Side-chain recognition between a minibinder and an MmcQ/YjbR family protein

The target is a bacterial MmcQ/YjbR family DNA-binding protein.

Target sequence: MNIETLQTICSAFPKVTEDIKWGDHLCFLIGEKMFCVGSLSTNFTCSFKASDEDFVTLTERPSIIPAPYMARHKWVLIEEPSALTLQEWEFYVTKSYQLVKSKLPKKYQ

Starting binder sequence: QSPEEREALRIFGEIIRLLMIERGIDPDTERSRKKIAEMAEFAYDMKVYADLTEEEVLILLEELVDIFQ

The predicted pose of the binder on its target:
């Protein structure tokens, strides 16, 4: 897993846009709301939104923590690529997209 | 940059300056002025793109200034 693979996963979702923020983060958005943020630094990290259940189970695993500033919104920070398998990356990032999309106005559904 | 964004960034910058003064940080150095702009932009983006409440934004600004020390 790396930023190019993350970009490939996220770009496959309908109506996703990208923006580079804070100098070194690639943000993936649906309806102008973030659902996934990957670092562009030498050490790949990634944050995304989790369900209440997944937040608990994921943050009990090594190298996965509540995202700084965003833990109340159930975002997690994946501190290294190997903290998830590629299948898990696809599953949880897809679920983050769906969670964020579900709260948007009907025109984004 | 919308007028709403410009006004929000101005307000966040003023809050950050006050927080710096409270912590004994000179907000008027070149380093401080650059960092204030960066913190304000980050907080605005988190408010808009991740739906932070006003209270959550204030907590975020305090954390950013504490890390800056």
């Amino acid at each position: 897993m790396n930023i190019e693979t993350l970009q490939t996963i996220c770009s496959a979702f309908p109506k996703v846009t990208e923006d580079i923020k804070w100098g070194d983060h690639l943000c993936f958005l649906i309806g102008e709301k973030m659902f996934c943020v990957g670092s562009l630094s030498t050490n790949f990290t990634c944050s995304f939104k989790a369900s209440d259940e997944d937040f608990v189970t994921l943050t009990e695993r090594p190298s996965i923590i509540p995202a700084p500033y965003m833990a109340r919104h159930k975002w997690v920070l994946i501190e290294e690529p190997s903290a998830l398998t590629l299948q898990e990356w696809e599953f949880y990032v897809t679920k983050s997209y769906q969670l964020v999309k579900s709260k948007l106005p009907k025109k984004y559904q | 940059q919308s007028p709403e964004e410009r006004e929000a960034l101005r307000i966040f910058g003023e809050i950050i300056r006050l927080l710096m003064i409270e912590r004994g940080i000179d907000p008027d150095t070149e380093r401080s002025r650059k960092k204030i702009a960066e913190m304000a932009e980050f907080a605005y983006d988190m408010k808009v793109y991740a739906d932070l409440t006003e209270e959550e934004v204030l907590i975020l600004l305090e954390e950013l200034v504490d890390i800056f020390q």

All structures and binding changes described here are computational predictions, not experimental observations.

1. Y49M replaces a tyrosine in the binder's second helix that rests against target K21, L29 and M34 and shares a backbone hydrogen bond with M34. Swapped into the starting design, the mutation greatly boosts predicted binding. Methionine keeps these contacts and adds target W22, while binder M46 now reaches M34. A flexible, nonpolar chain probably fits here better than a rigid ring. This variant becomes the parent, the design on which further mutations are made and judged.

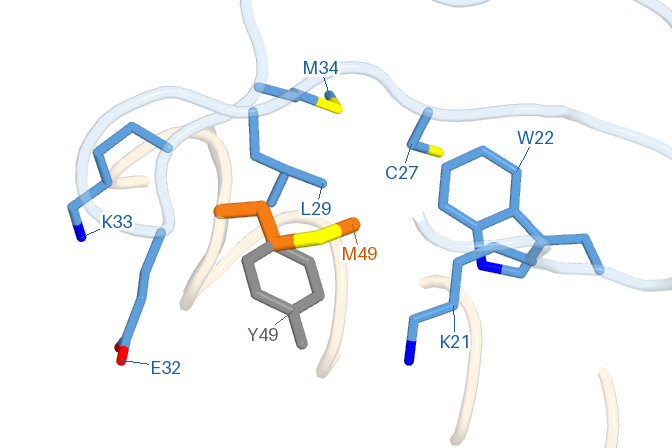
Y49M amid target K21, W22, L29 and M34, with the old side chain gray, the new one orange and target residues blue. The close-ups each come from a single predicted structure, whose polar contacts are dashed; the text goes by what most predictions agree on, which may be fewer bonds.

2. D45R alters a binder aspartate that forms a salt bridge with target K21 and a hydrogen bond to W22. Should it be adopted, the target is expected to be held far more weakly. No reliable bound arrangement emerges, plausibly because arginine turns attraction to the lysine into repulsion. The parent stands.

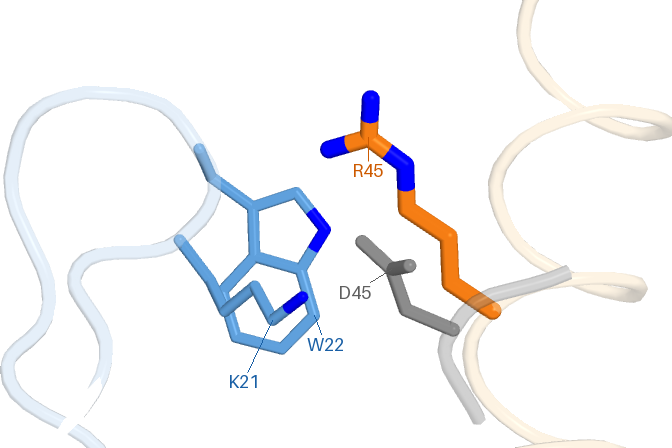
D45R beside target K21 and W22.

3. L60R changes a leucine in the binder's third helix that lies against target Y69. With this mutation, the binder is predicted to bind much less avidly. Arginine still meets Y69, but binder F42, M46 and M49 lose contact with target Y69, M70 and W22, respectively. The long, charged chain seems to unsettle the surrounding nonpolar packing, and leucine stays.

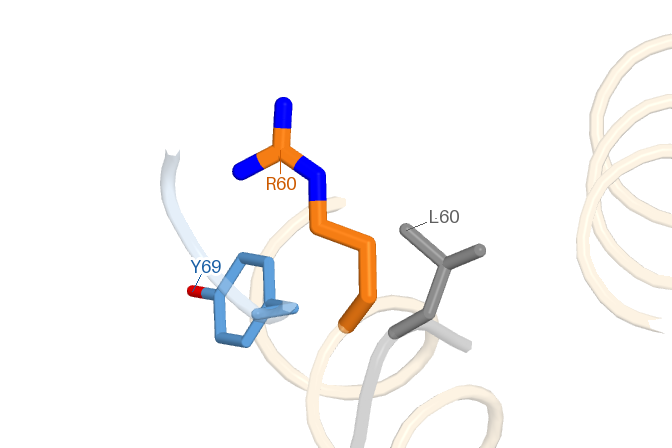
L60R at target Y69, with the parent overlaid on the new pose.

4. The next mutation is I59A, at a third-helix residue that only grazes target R72. The result is a looser binder than the parent in the model. Alanine makes no lasting target contact, although losing so marginal a touch hardly explains the decline. Isoleucine is retained.

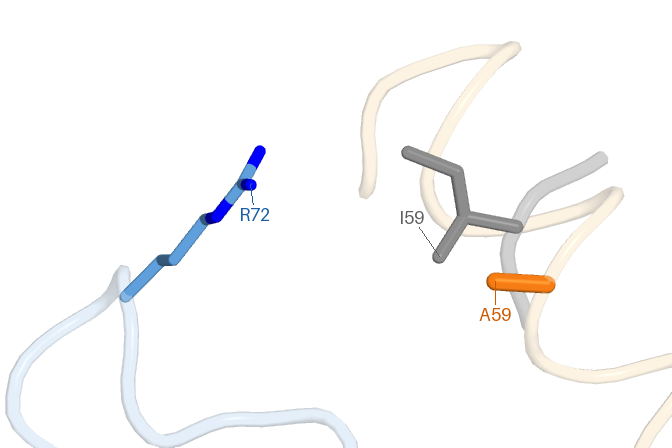
I59A near target R72.

5. L64Y is tried at another third-helix leucine that leans on target Y69. Predicted binding holds roughly steady. The tyrosine only brushes Y69, and binder I67 loses its own contact with that ring, suggesting some tolerance at this end of the helix. The parent is unchanged.

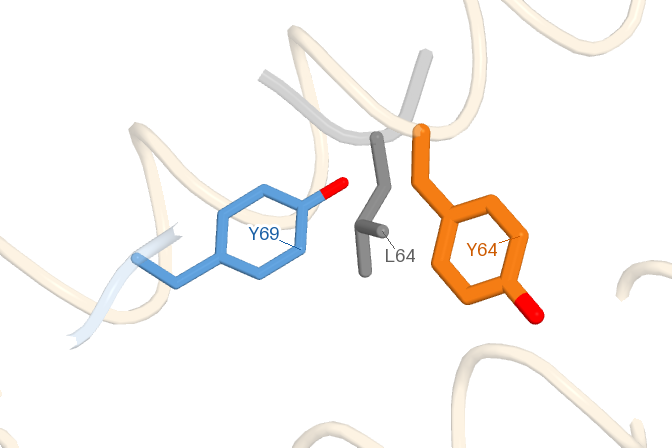
L64Y next to target Y69.

6. E63V replaces a third-helix glutamate that also lies along target Y69. Introduced into the parent, it severely impairs computed binding. Valine scarcely reaches the ring, and the binder shifts: its E38 meets target W22 and G23, and its E41 pairs with K21. Meanwhile, binder D45 and M46 lose their packing against target K21 and M34, and the backbone hydrogen bond from binder V48 to target K33 disappears. Glutamate's longer reach may help keep the binder seated, and it is kept.

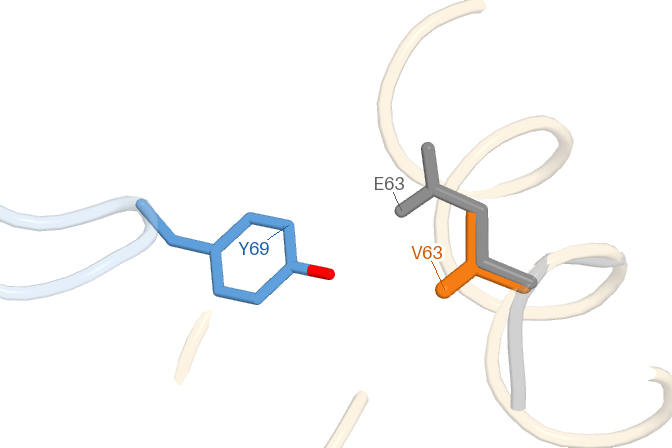
E63V and target Y69, with the parent superimposed on the new pose.

7. M49W exchanges the binder methionine lodged among target K21, W22, L29 and M34. With tryptophan there, the model has the binder gripping much less avidly. Only packing against M34 survives, without the backbone hydrogen bond. Binder D51 also loses its salt bridge to target K33, and binder F42 parts from Y69. The double ring is probably too bulky for the site, so methionine remains.

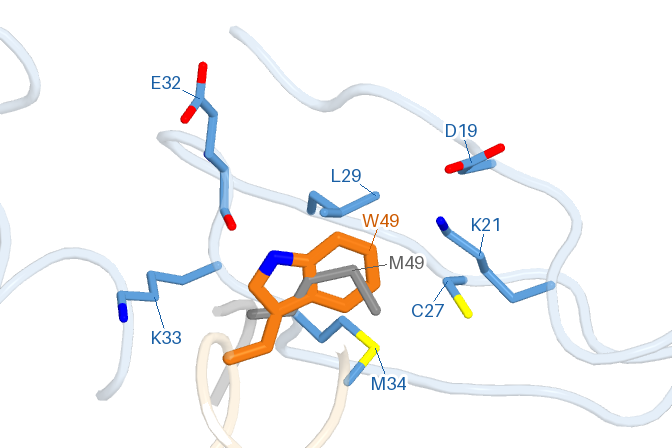
M49W with target K21, L29, K33 and M34.

8. M49D puts a short, acidic side chain in place of the same methionine, next to target K21, W22, L29 and M34. Should this mutation be adopted, the predicted hold on the target will be far weaker. The model cannot place the binder with confidence. Stripping water from a carboxylate among nonpolar groups likely costs more than the nearby lysine could repay. The mutation is dropped.

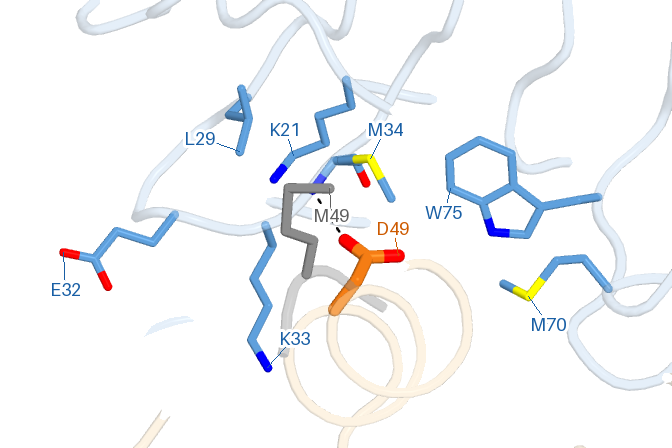
M49D among target K21, L29, K33 and M34.

9. L52A shortens a leucine in the loop between the binder's second and third helices, where it contacts target M70. With alanine, the binder is expected to bind far less avidly. The new residue just skims target H73, while binder M49 loses target W22 and binder L64 and I67 lose Y69. Leucine, which is retained, may brace the helices on either side.

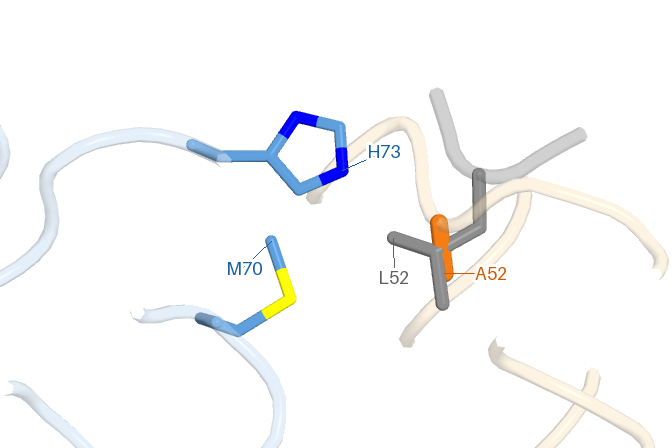
L52A near target M70 and H73.

10. Under evaluation next is F42W, at a second-helix phenylalanine that spans target W22 and Y69. The modelled result is a much looser binder than the parent. Tryptophan keeps W22 but gives up Y69, which suggests that the smaller ring is better shaped to meet both aromatics at once. Phenylalanine stays.

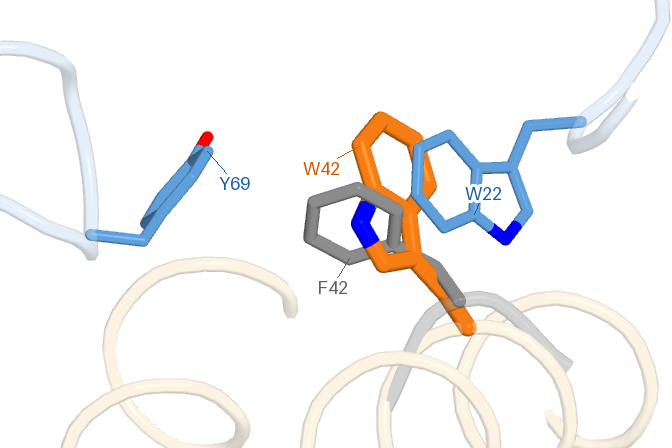
F42W with target W22 and Y69.

11. L52P is tried at the binder's loop leucine that rests on target M70. Binding drops sharply, according to the model, and no dependable pose is found. Proline restricts the backbone and lacks leucine's reach, either of which could disturb the loop. The parent carries on.

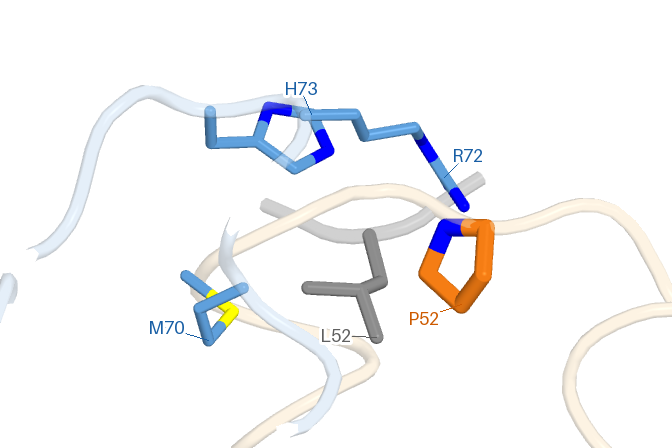
L52P alongside target M70, R72 and H73.

12. D51H replaces the neighboring loop aspartate, which forms a salt bridge with target K33. Placed in the parent, it impairs predicted binding. Histidine instead makes a backbone hydrogen bond with target R72, and the binder moves. Its E38 and E41 gain the contacts seen in trial 6, while its M46, V48 and M49 lose those with target M34, K33 and K21, respectively. The charge pair probably helps fix the binder's position, and aspartate is kept.

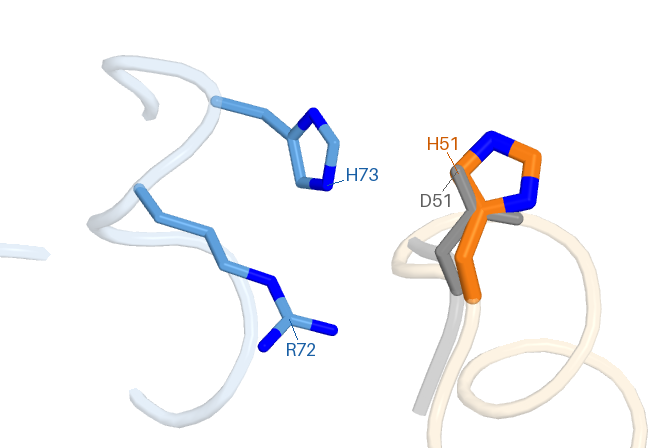
D51H near target R72 and H73, with the parent laid over the new pose.

13. M46L changes a second-helix methionine that touches target W22, M34 and M70. Should leucine be adopted, the target is predicted to be held more tightly. Leucine keeps W22 and M70 but not M34, and binder I67 leaves target Y69, so the contacts do not explain the gain. A less flexible side chain may simply give up less freedom on binding. M46L joins Y49M in the parent.

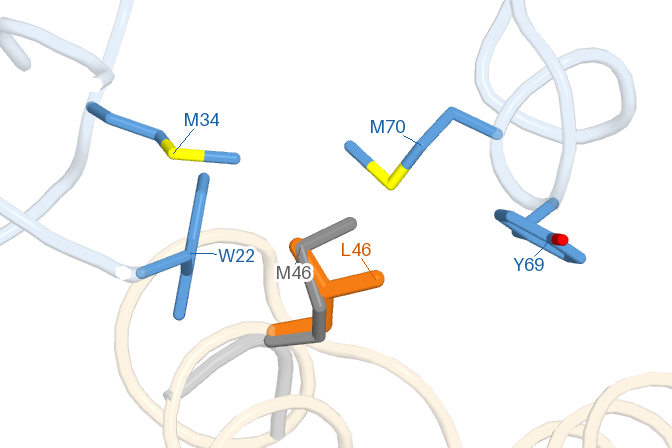
M46L amid target W22, M34, Y69 and M70.

14. L52W enlarges the loop leucine, which in this parent only lightly touches target M70 and H73. With it, the binder is computed to bind less avidly. Yet tryptophan lies against target Y69, M70, R72 and H73 and hydrogen-bonds to H73, and binder I67 regains Y69. Accommodating the large ring may carry a cost that these contacts do not reveal. Leucine remains.

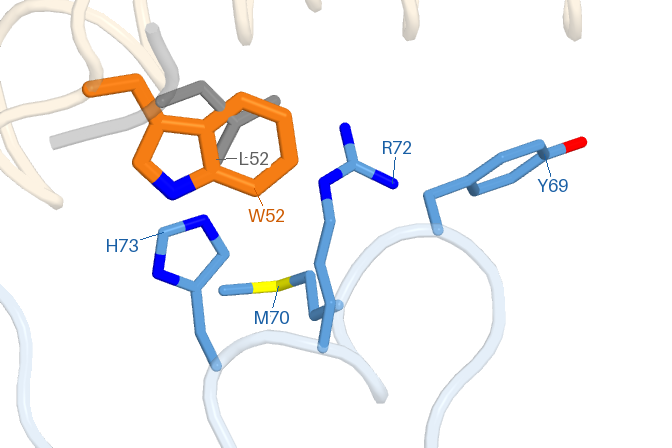
L52W with target Y69, M70, R72 and H73.

15. A50I is evaluated at the end of the binder's second helix, where alanine contacts target M70. The result is a tighter predicted binder than the parent. Isoleucine keeps M70, extends to target M34 and W75 and makes a backbone hydrogen bond with H73, though binder M49 loses target K21. The branched chain appears to fill nonpolar space that alanine leaves empty. A50I is carried into the parent.

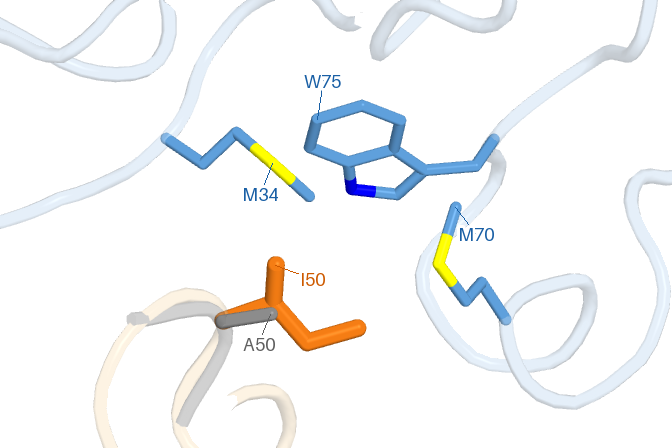
A50I among target M34, M70 and W75.

16. E41R is tried at a second-helix glutamate in glancing contact with target W22. Modelled binding stays about level. Arginine touches W22 just as lightly, and binder M49 recovers target K21. The position seems too peripheral in this pose for its charge to matter, and the mutation is not taken forward.

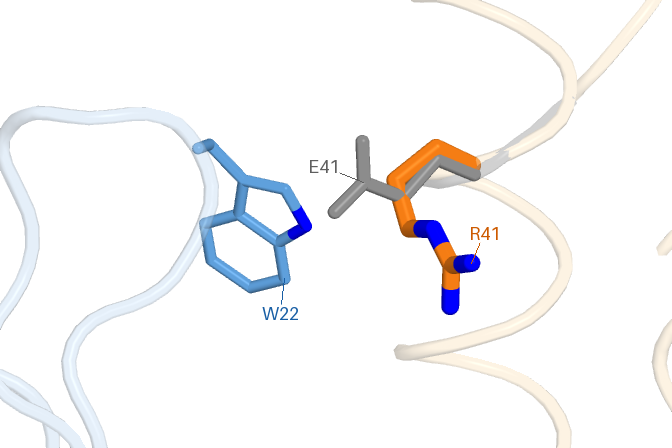
E41R beside target W22.

17. L60I substitutes an isomer for the binder leucine that rests on target Y69. Swapped into the parent, it leaves predicted binding essentially unaltered. Isoleucine meets the same ring. Taken with trial 3, this suggests that moderate size and nonpolar character matter more here than the point of branching. The parent keeps leucine.

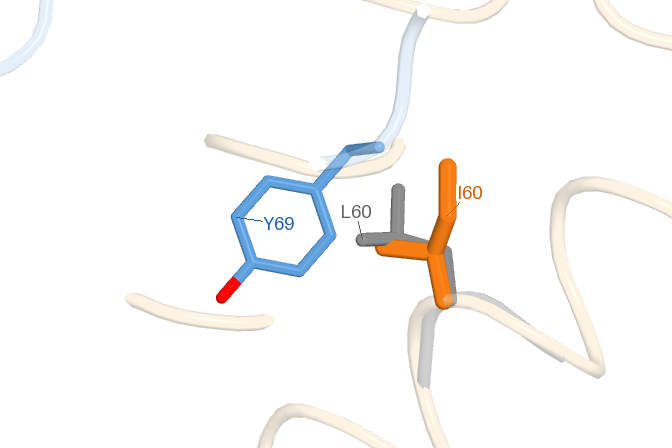
L60I next to target Y69.

18. I50Y replaces the binder isoleucine nestled against target M34, M70 and W75. Were it adopted, the target would be held far more weakly, by the model's estimate. No well-defined complex results. A space that accepts isoleucine is probably too small for tyrosine's rigid ring and hydroxyl, and isoleucine stays.

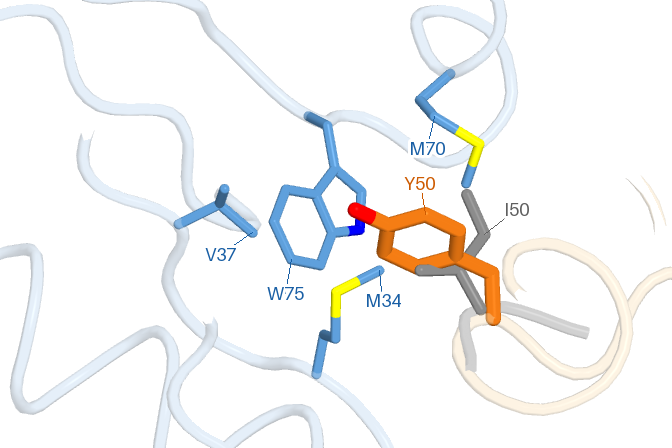
I50Y with target M34, V37, M70 and W75.

19. M49Q alters the binder methionine that now contacts target W22, L29 and M34. With glutamine, the binder is expected to bind less avidly. The new residue preserves L29, M34 and the backbone hydrogen bond but loses W22. Its length resembles methionine's, so the polar amide is the likely drawback. Methionine is retained.

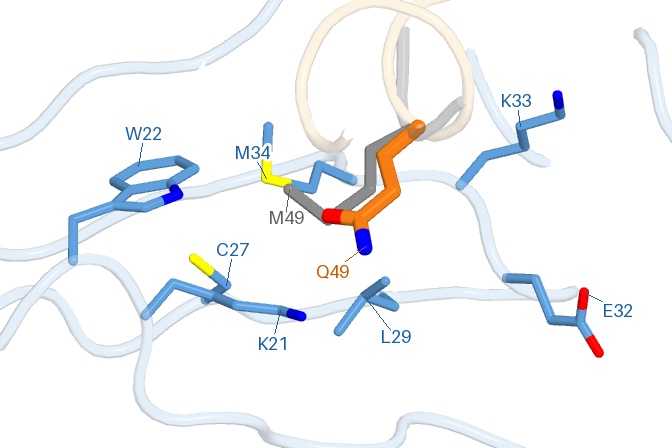
M49Q amid target K21, W22, L29 and M34.

The best design of the series is Y49M+M46L+A50I. It is predicted to bind far more tightly than the starting design, and its interface is modelled with confidence.

Final binder sequence: QSPEEREALRIFGEIIRLLMIERGIDPDTERSRKKIAEMAEFAYDLKVMIDLTEEEVLILLEELVDIFQ

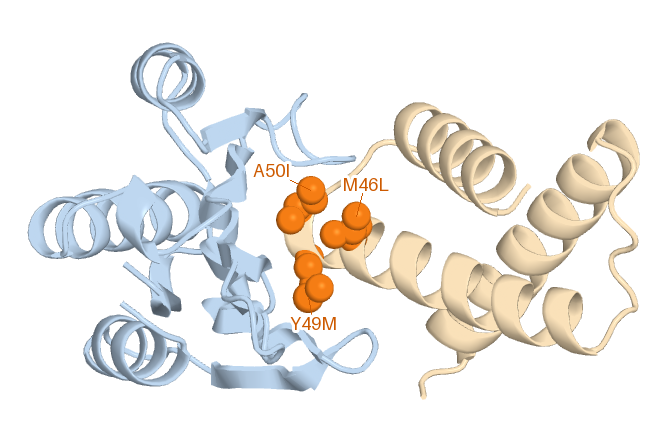
The whole final complex, with the target pale blue, the binder pale orange and the side chains that differ from the start as orange spheres.

The predictions favor closely sized nonpolar side chains on the binder's second helix. Binder F42 spans target W22 and Y69, and binder L46 meets W22 and M70. Binder M49 fits against target W22, L29 and M34, and binder I50 against M34, M70 and W75. On the third helix, L60, E63, L64 and I67 cover target Y69, with isoleucine tolerated at 60 and tyrosine at 64.

Around this core, the favored design sets acidic side chains against the target's basic ones: binder D45, D51 and E56 pair with target K21, K33 and R72, respectively, although E56 is not varied here. Binder L52 and I59 are worth keeping despite their light contact with the target.

The predictions disfavor aromatic rings at binder positions 49 and 50, tryptophan at 42 or 52, polar or charged side chains at 49, and arginine at 60. They also argue against alanine or proline at 52 and against giving up the acidic residues at 45, 51 and 63. On this surface, matching size and polarity is a better guide to predicted binding than simply adding contacts.